The surface this nanobody covers is a set of strands carrying exposed isoleucines and phenylalanines, bordered by charged and polar residues and by a loop near the N terminus. It belongs to a polymer-forming cytoskeletal protein from Bacillota, and the sequence shown may be just one domain.

Target sequence: MEEKRGNRQIQTVIGKETSFQGTISSTENIQIDGKQEGEITTKGTIIISETGEGQGTVHADNLFIAGALQGEAKITRKLEIFATGKFQGEAEMAIFIVEEGAGFHGTCQQNKK

Starting nanobody: QVQLVETGGGLVQPGGSLRLSCTASGFTDDIFYDHWVRQAPGKGLEWLSSIFVSLGPPSYADSVKGRFTISRDNAKNTLYLQMNSLQPDDTAVYFCARSDFSSVGGYFDYWGQGTQVTVSS

Residues are numbered sequentially along each chain, not by an antibody scheme. Every structure and every effect on binding here comes from a computer model's assessment of the interface, and none is measured.

In the starting design, CDR1 lies along target R8, Q9 and I10, CDR2 covers the hydrophobic patch of target I47, F64 and F82, and CDR3 reaches target R8, K78 and I95. Each variant is made from the best design so far, called the baseline, and compared with it.

The first substitution is Y to F at position 33 in CDR1, and predicted affinity is essentially unchanged. The tyrosine hydrogen-bonds to target K78 and E80, whereas phenylalanine, lacking the hydroxyl, rests against target F64 and F82. Aromatic packing may compensate for the lost polar contacts. The baseline keeps Y33.

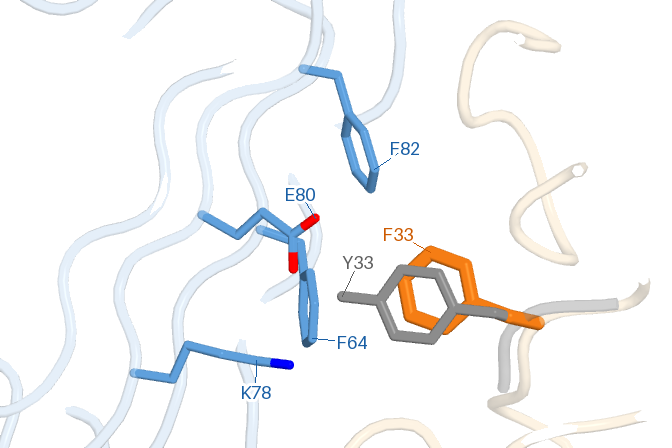
Y to F at position 33, with the old side chain gray, the new one orange, and target F64, K78, E80 and F82 blue. Dashes in these pictures mark polar contacts in a single prediction; the description keeps to bonds found in a majority of the models.

With D to Q at position 100 in CDR3, predicted affinity falls sharply. The aspartate forms a salt bridge with target R8, which neutral glutamine cannot do. Lost charge pairing is a tempting explanation, but the variant has no reliable modelled placement against which to check it. D100 stays.

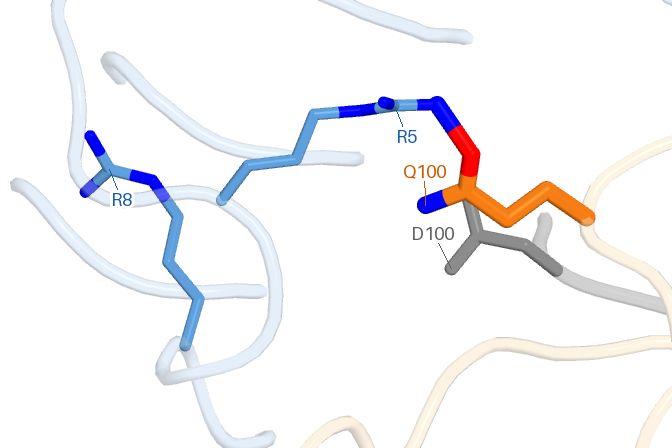
D to Q at position 100, with target R5 and R8.

Changing P to R at position 57 in CDR2 is predicted to strengthen binding. Proline sits against target F82, A83 and T84. Arginine keeps the F82 contact, hydrogen-bonds to T84 and forms salt bridges with target E50 and E99. A long, positive side chain suits an aromatic ring with acids beyond it, which probably explains the gain. Nearby, binder L55 trades target Q31 for F82, and binder Y33 loses its bond to target K78. This variant becomes the baseline.

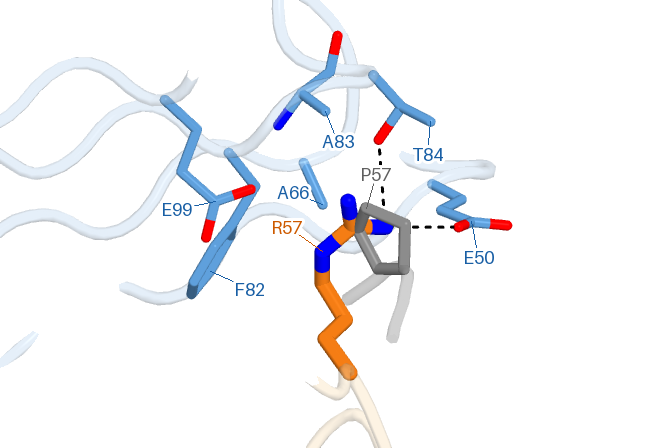
P to R at position 57, with target E50, F82, T84 and E99.

G to P at position 105 in CDR3 leaves the ranking about level. Glycine has no consistent partner on the target, while proline touches target I97. The added contact brings no evident benefit, so G105 remains.

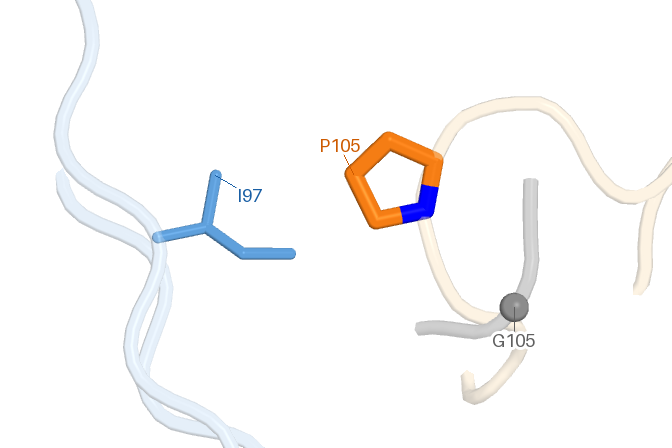
G to P at position 105 beside target I97, with the old binder overlaid on the new pose.

The variant with D to H at position 30 in CDR1 ranks lower. Both residues pair backbone to backbone with target R8, lie against target Q9 and I10, and hydrogen-bond to the I10 backbone. The contacts therefore do not explain the decline, although a small, negative side chain may be preferred near target R8. D30 is retained.

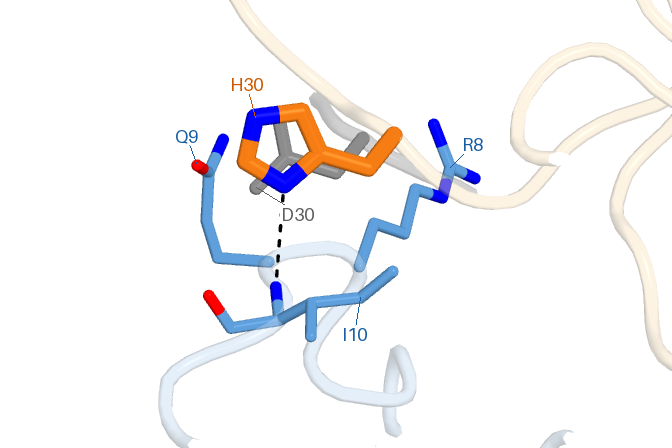
D to H at position 30, with target R8, Q9 and I10.

R to W at position 57 is expected to reduce affinity greatly. Tryptophan cannot replace arginine's salt bridges to target E50 and E99, and its rigid bulk may fit poorly beside target F82. The modelled complex is too uncertain to show new contacts, and R57 stays.

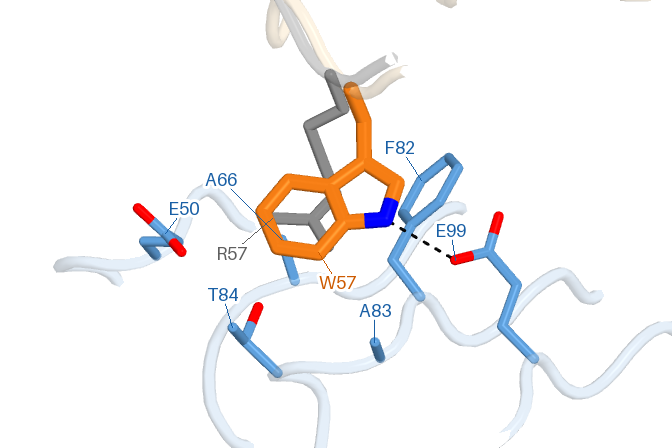
R to W at position 57, with target E50, F82, T84 and E99.

After D to E at position 29 in CDR1, predicted affinity holds roughly steady. Aspartate leans on target R8, while the longer glutamate only grazes target G6, N7, R8 and N29. Binder D30 and I31 lose their backbone bonds to R8 but gain contacts with target N29 and T45, respectively. Binder D100 also loses its salt bridge at no net cost, so that bridge alone is unlikely to explain the earlier glutamine result. The baseline keeps D29.

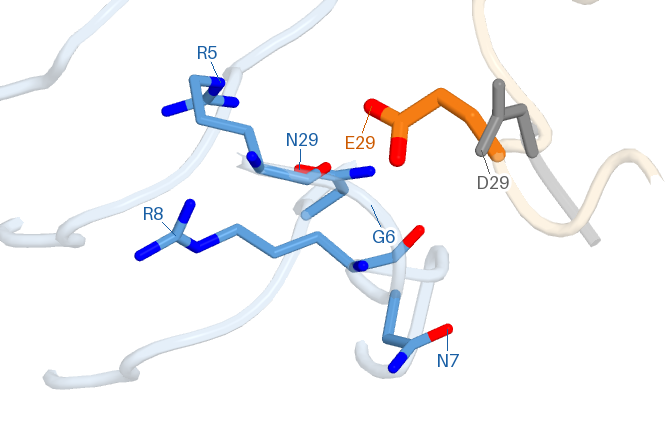
D to E at position 29, with target G6, N7, R8 and N29 and the old binder overlaid on the new pose.

Combining R to M at position 57 with D to Q at position 100 decreases predicted affinity. Methionine lies against target A66 and F82 without arginine's salt bridges, and Q100 exchanges the bridge to target R8 for a backbone hydrogen bond to target K78. The binder shifts, bringing CDR1 against target G6 and N7. The pair costs less than Q100 alone, a reminder that effects need not add when the pose moves. Neither substitution is kept.

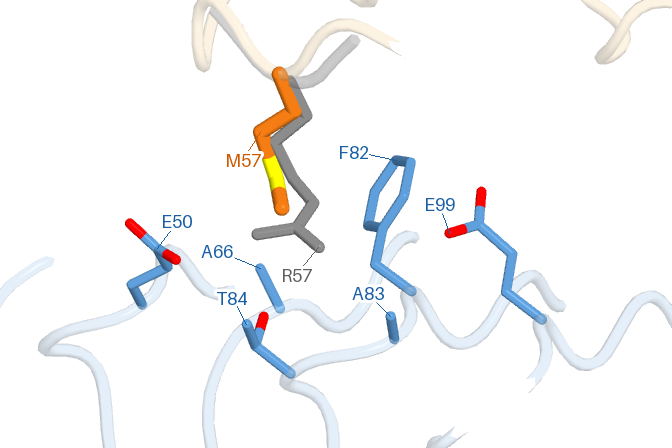
R to M at position 57, with target E50, A66, F82 and E99.

L to W at position 55 in CDR2 ranks far lower. Leucine fits against target I47, S49 and F82, whereas the tryptophan variant cannot be placed with confidence. The site may be too tight for the larger ring system, and L55 remains.

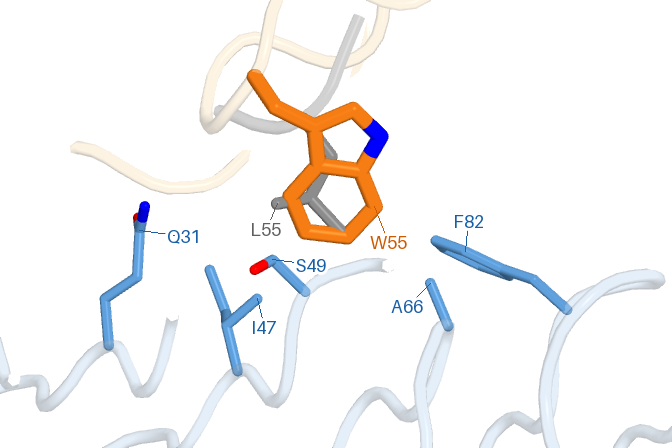
L to W at position 55, with target I47, S49 and F82.

With F to P at position 101 in CDR3, predicted affinity rises sharply. Phenylalanine touches target R8, T45 and F64 and makes a backbone hydrogen bond to target K78. Proline retains only the F64 contact and the K78 bond. Elsewhere, binder T28 meets target N7, and binder D29 and D30 gain hydrogen bonds to target N29, while binder I31 and D100 lose their bonds to R8. Proline restricts the backbone, so it may hold CDR3 in a suitable shape while leaving CDR1 room to settle. P101 joins R57 in the baseline.

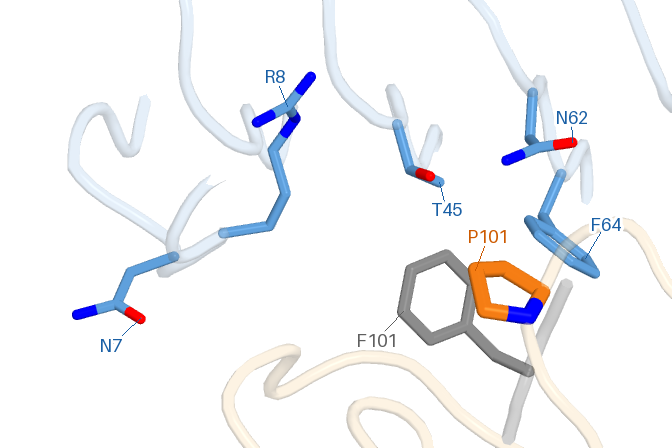
F to P at position 101, with target N7, R8, T45 and F64.

Together, D to L at position 30 and V to W at position 104 in CDR3 are predicted to weaken binding greatly. The aspartate's hydrogen bonds to target R8, I10 and N29 disappear, and leucine merely brushes target Q9. Binder T28 and D29 also lose contacts. Tryptophan, like valine, rests on target I95. The contact losses center on CDR1, but the paired change cannot assign the blame, and both substitutions are dropped.

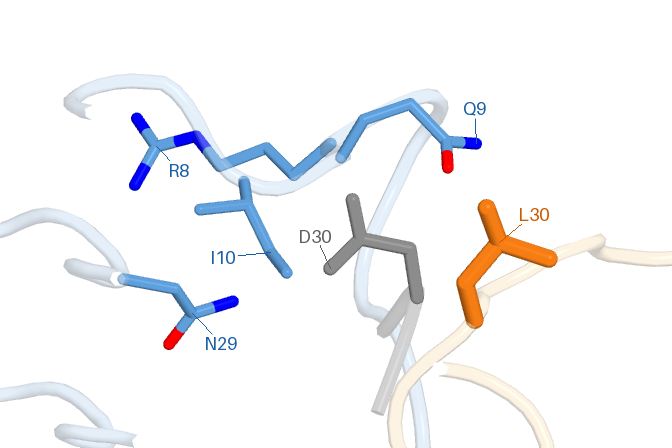
D to L at position 30, with target R8, Q9, I10 and N29.

Pairing S to G at position 102 with V to A at position 104 is expected to enhance affinity. Serine lies against target R77 and valine against target I95. Their replacements make only glancing contact, glycine with target N62, R77, K78 and I95, and alanine with I95. No new bond accounts for the gain. Smaller residues may let CDR3 sit more comfortably, though neither can be credited separately. Both enter the baseline.

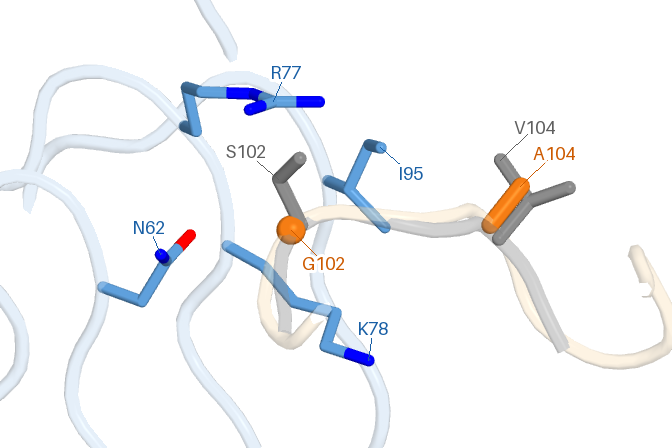
S to G at position 102 and V to A at position 104, with target N62, R77, K78 and I95.

T to H at position 28 in CDR1 makes little difference to predicted affinity. Threonine touches target N7 and uses its backbone to bond to target R8 and Q9. Histidine makes backbone bonds to N7 and Q9, apparently an even exchange. T28 stays.

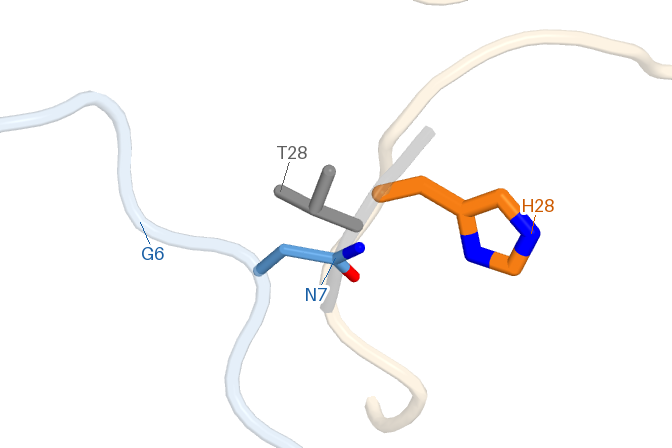
T to H at position 28, with target G6 and N7.

A variant with T to L at position 28 ranks about the same as the baseline. Leucine preserves the contact with target N7 and the backbone pairing with target R8, but not the bond to target Q9. This position seems to work mainly through its backbone, which would explain its tolerance. Threonine is again retained.

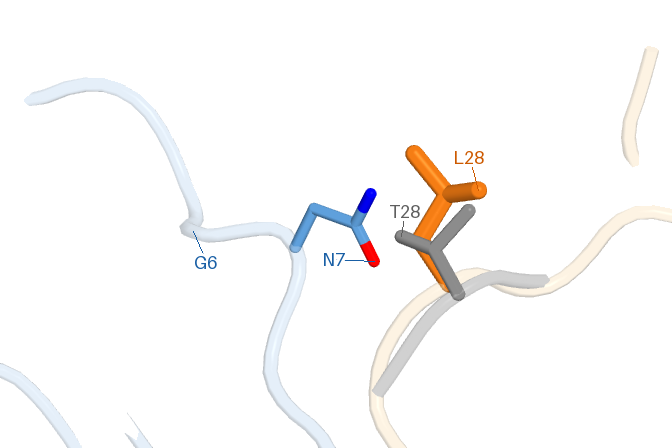
T to L at position 28, with target G6 and N7.

Substituting P to F at position 101 makes predicted affinity fall steeply. Proline's F64 contact and K78 backbone bond on the target give way to simple packing against K78, and binder S103 loses its own backbone bond to that lysine. This supports the idea that proline organizes CDR3, now with G102 and A104 alongside it. P101 is kept.

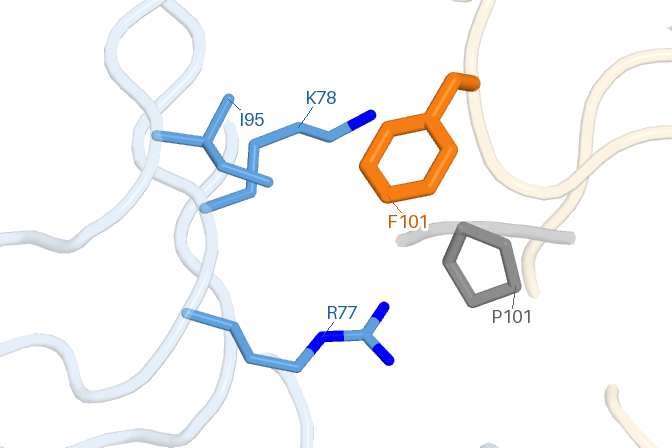
P to F at position 101, with target R77, K78 and I95 and the old binder overlaid on the new pose.

D to Y at position 30 is expected to reduce affinity. Tyrosine lies against target R8 and N29 but makes none of aspartate's hydrogen bonds. The bonds from binder T28 to target Q9 and from binder S54 to target Q31 also vanish, although binder G102 gains one to target R77. As with histidine, a larger, uncharged residue seems less suited to this spot, and D30 remains.

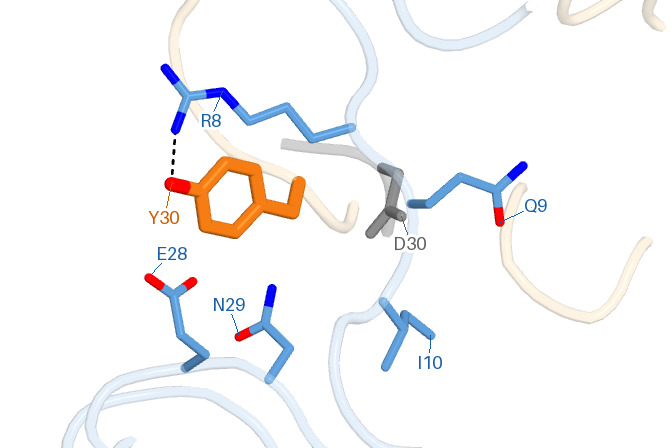
D to Y at position 30, with target R8, Q9, I10 and N29.

The variant carrying D to W at position 29 and G to N at position 102 ranks much lower. Tryptophan still touches target R8 but lacks aspartate's hydrogen bond to target N29. Asparagine engages more than glycine, bonding to target T45 and touching target N62. Binder I31 and D100 regain their bonds to R8, while binder T28 and D30 lose theirs to target Q9 and N29, respectively. The new contacts apparently do not offset the disturbance, and either substitution could be responsible. Neither is carried forward.

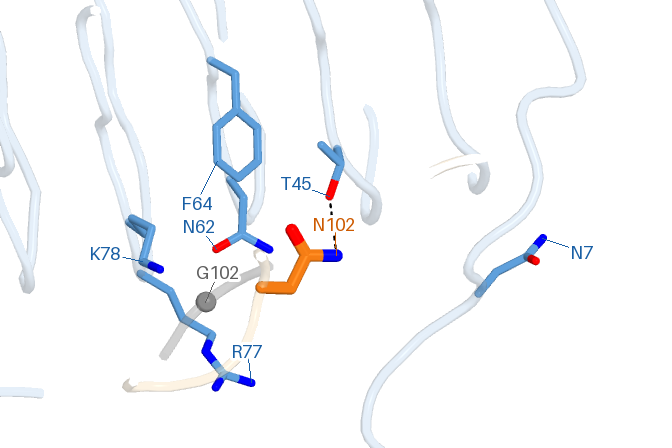
G to N at position 102, with target T45, N62, R77 and K78.

The best design overall carries P to R at position 57, F to P at position 101, S to G at position 102 and V to A at position 104. It ranks far higher than the starting nanobody, and its interface is predicted with confidence.

Final nanobody: QVQLVETGGGLVQPGGSLRLSCTASGFTDDIFYDHWVRQAPGKGLEWLSSIFVSLGRPSYADSVKGRFTISRDNAKNTLYLQMNSLQPDDTAVYFCARSDPGSAGGYFDYWGQGTQVTVSS

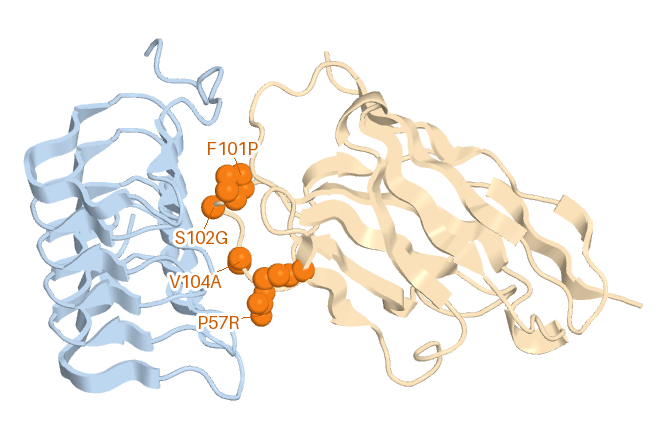
The final complex, with the target pale blue, the binder pale orange and the side chains that differ from the start as orange spheres.

Against this target, the predictions favor a hydrophobic center with well-matched polar edges. Binder I31, F52 and L55 together cover target I47, F64 and F82, although I31 and F52 are never varied and their importance is inferred from contacts alone. At position 57, the favored side chain is long and positive, with arginine reaching target E50 and E99. Position 30 favors a small, acidic hydrogen-bonding residue, with aspartate engaging the target's N-terminal loop and N29.

In CDR3, the predictions favor proline at 101 against target F64, backbone bonds from positions 101 and 103 to target K78, and small residues at 102 and 104 taken as a pair. Aspartate is preferred to glutamine at 100, even though its salt bridge is absent from the final complex. Binder positions 28, 33 and 105 tolerate the substitutions tried, as position 29 tolerates glutamate. The predictions argue against tryptophan at 55 or 57, larger uncharged residues at 30 and phenylalanine at 101, and against assuming that more contact means a better design.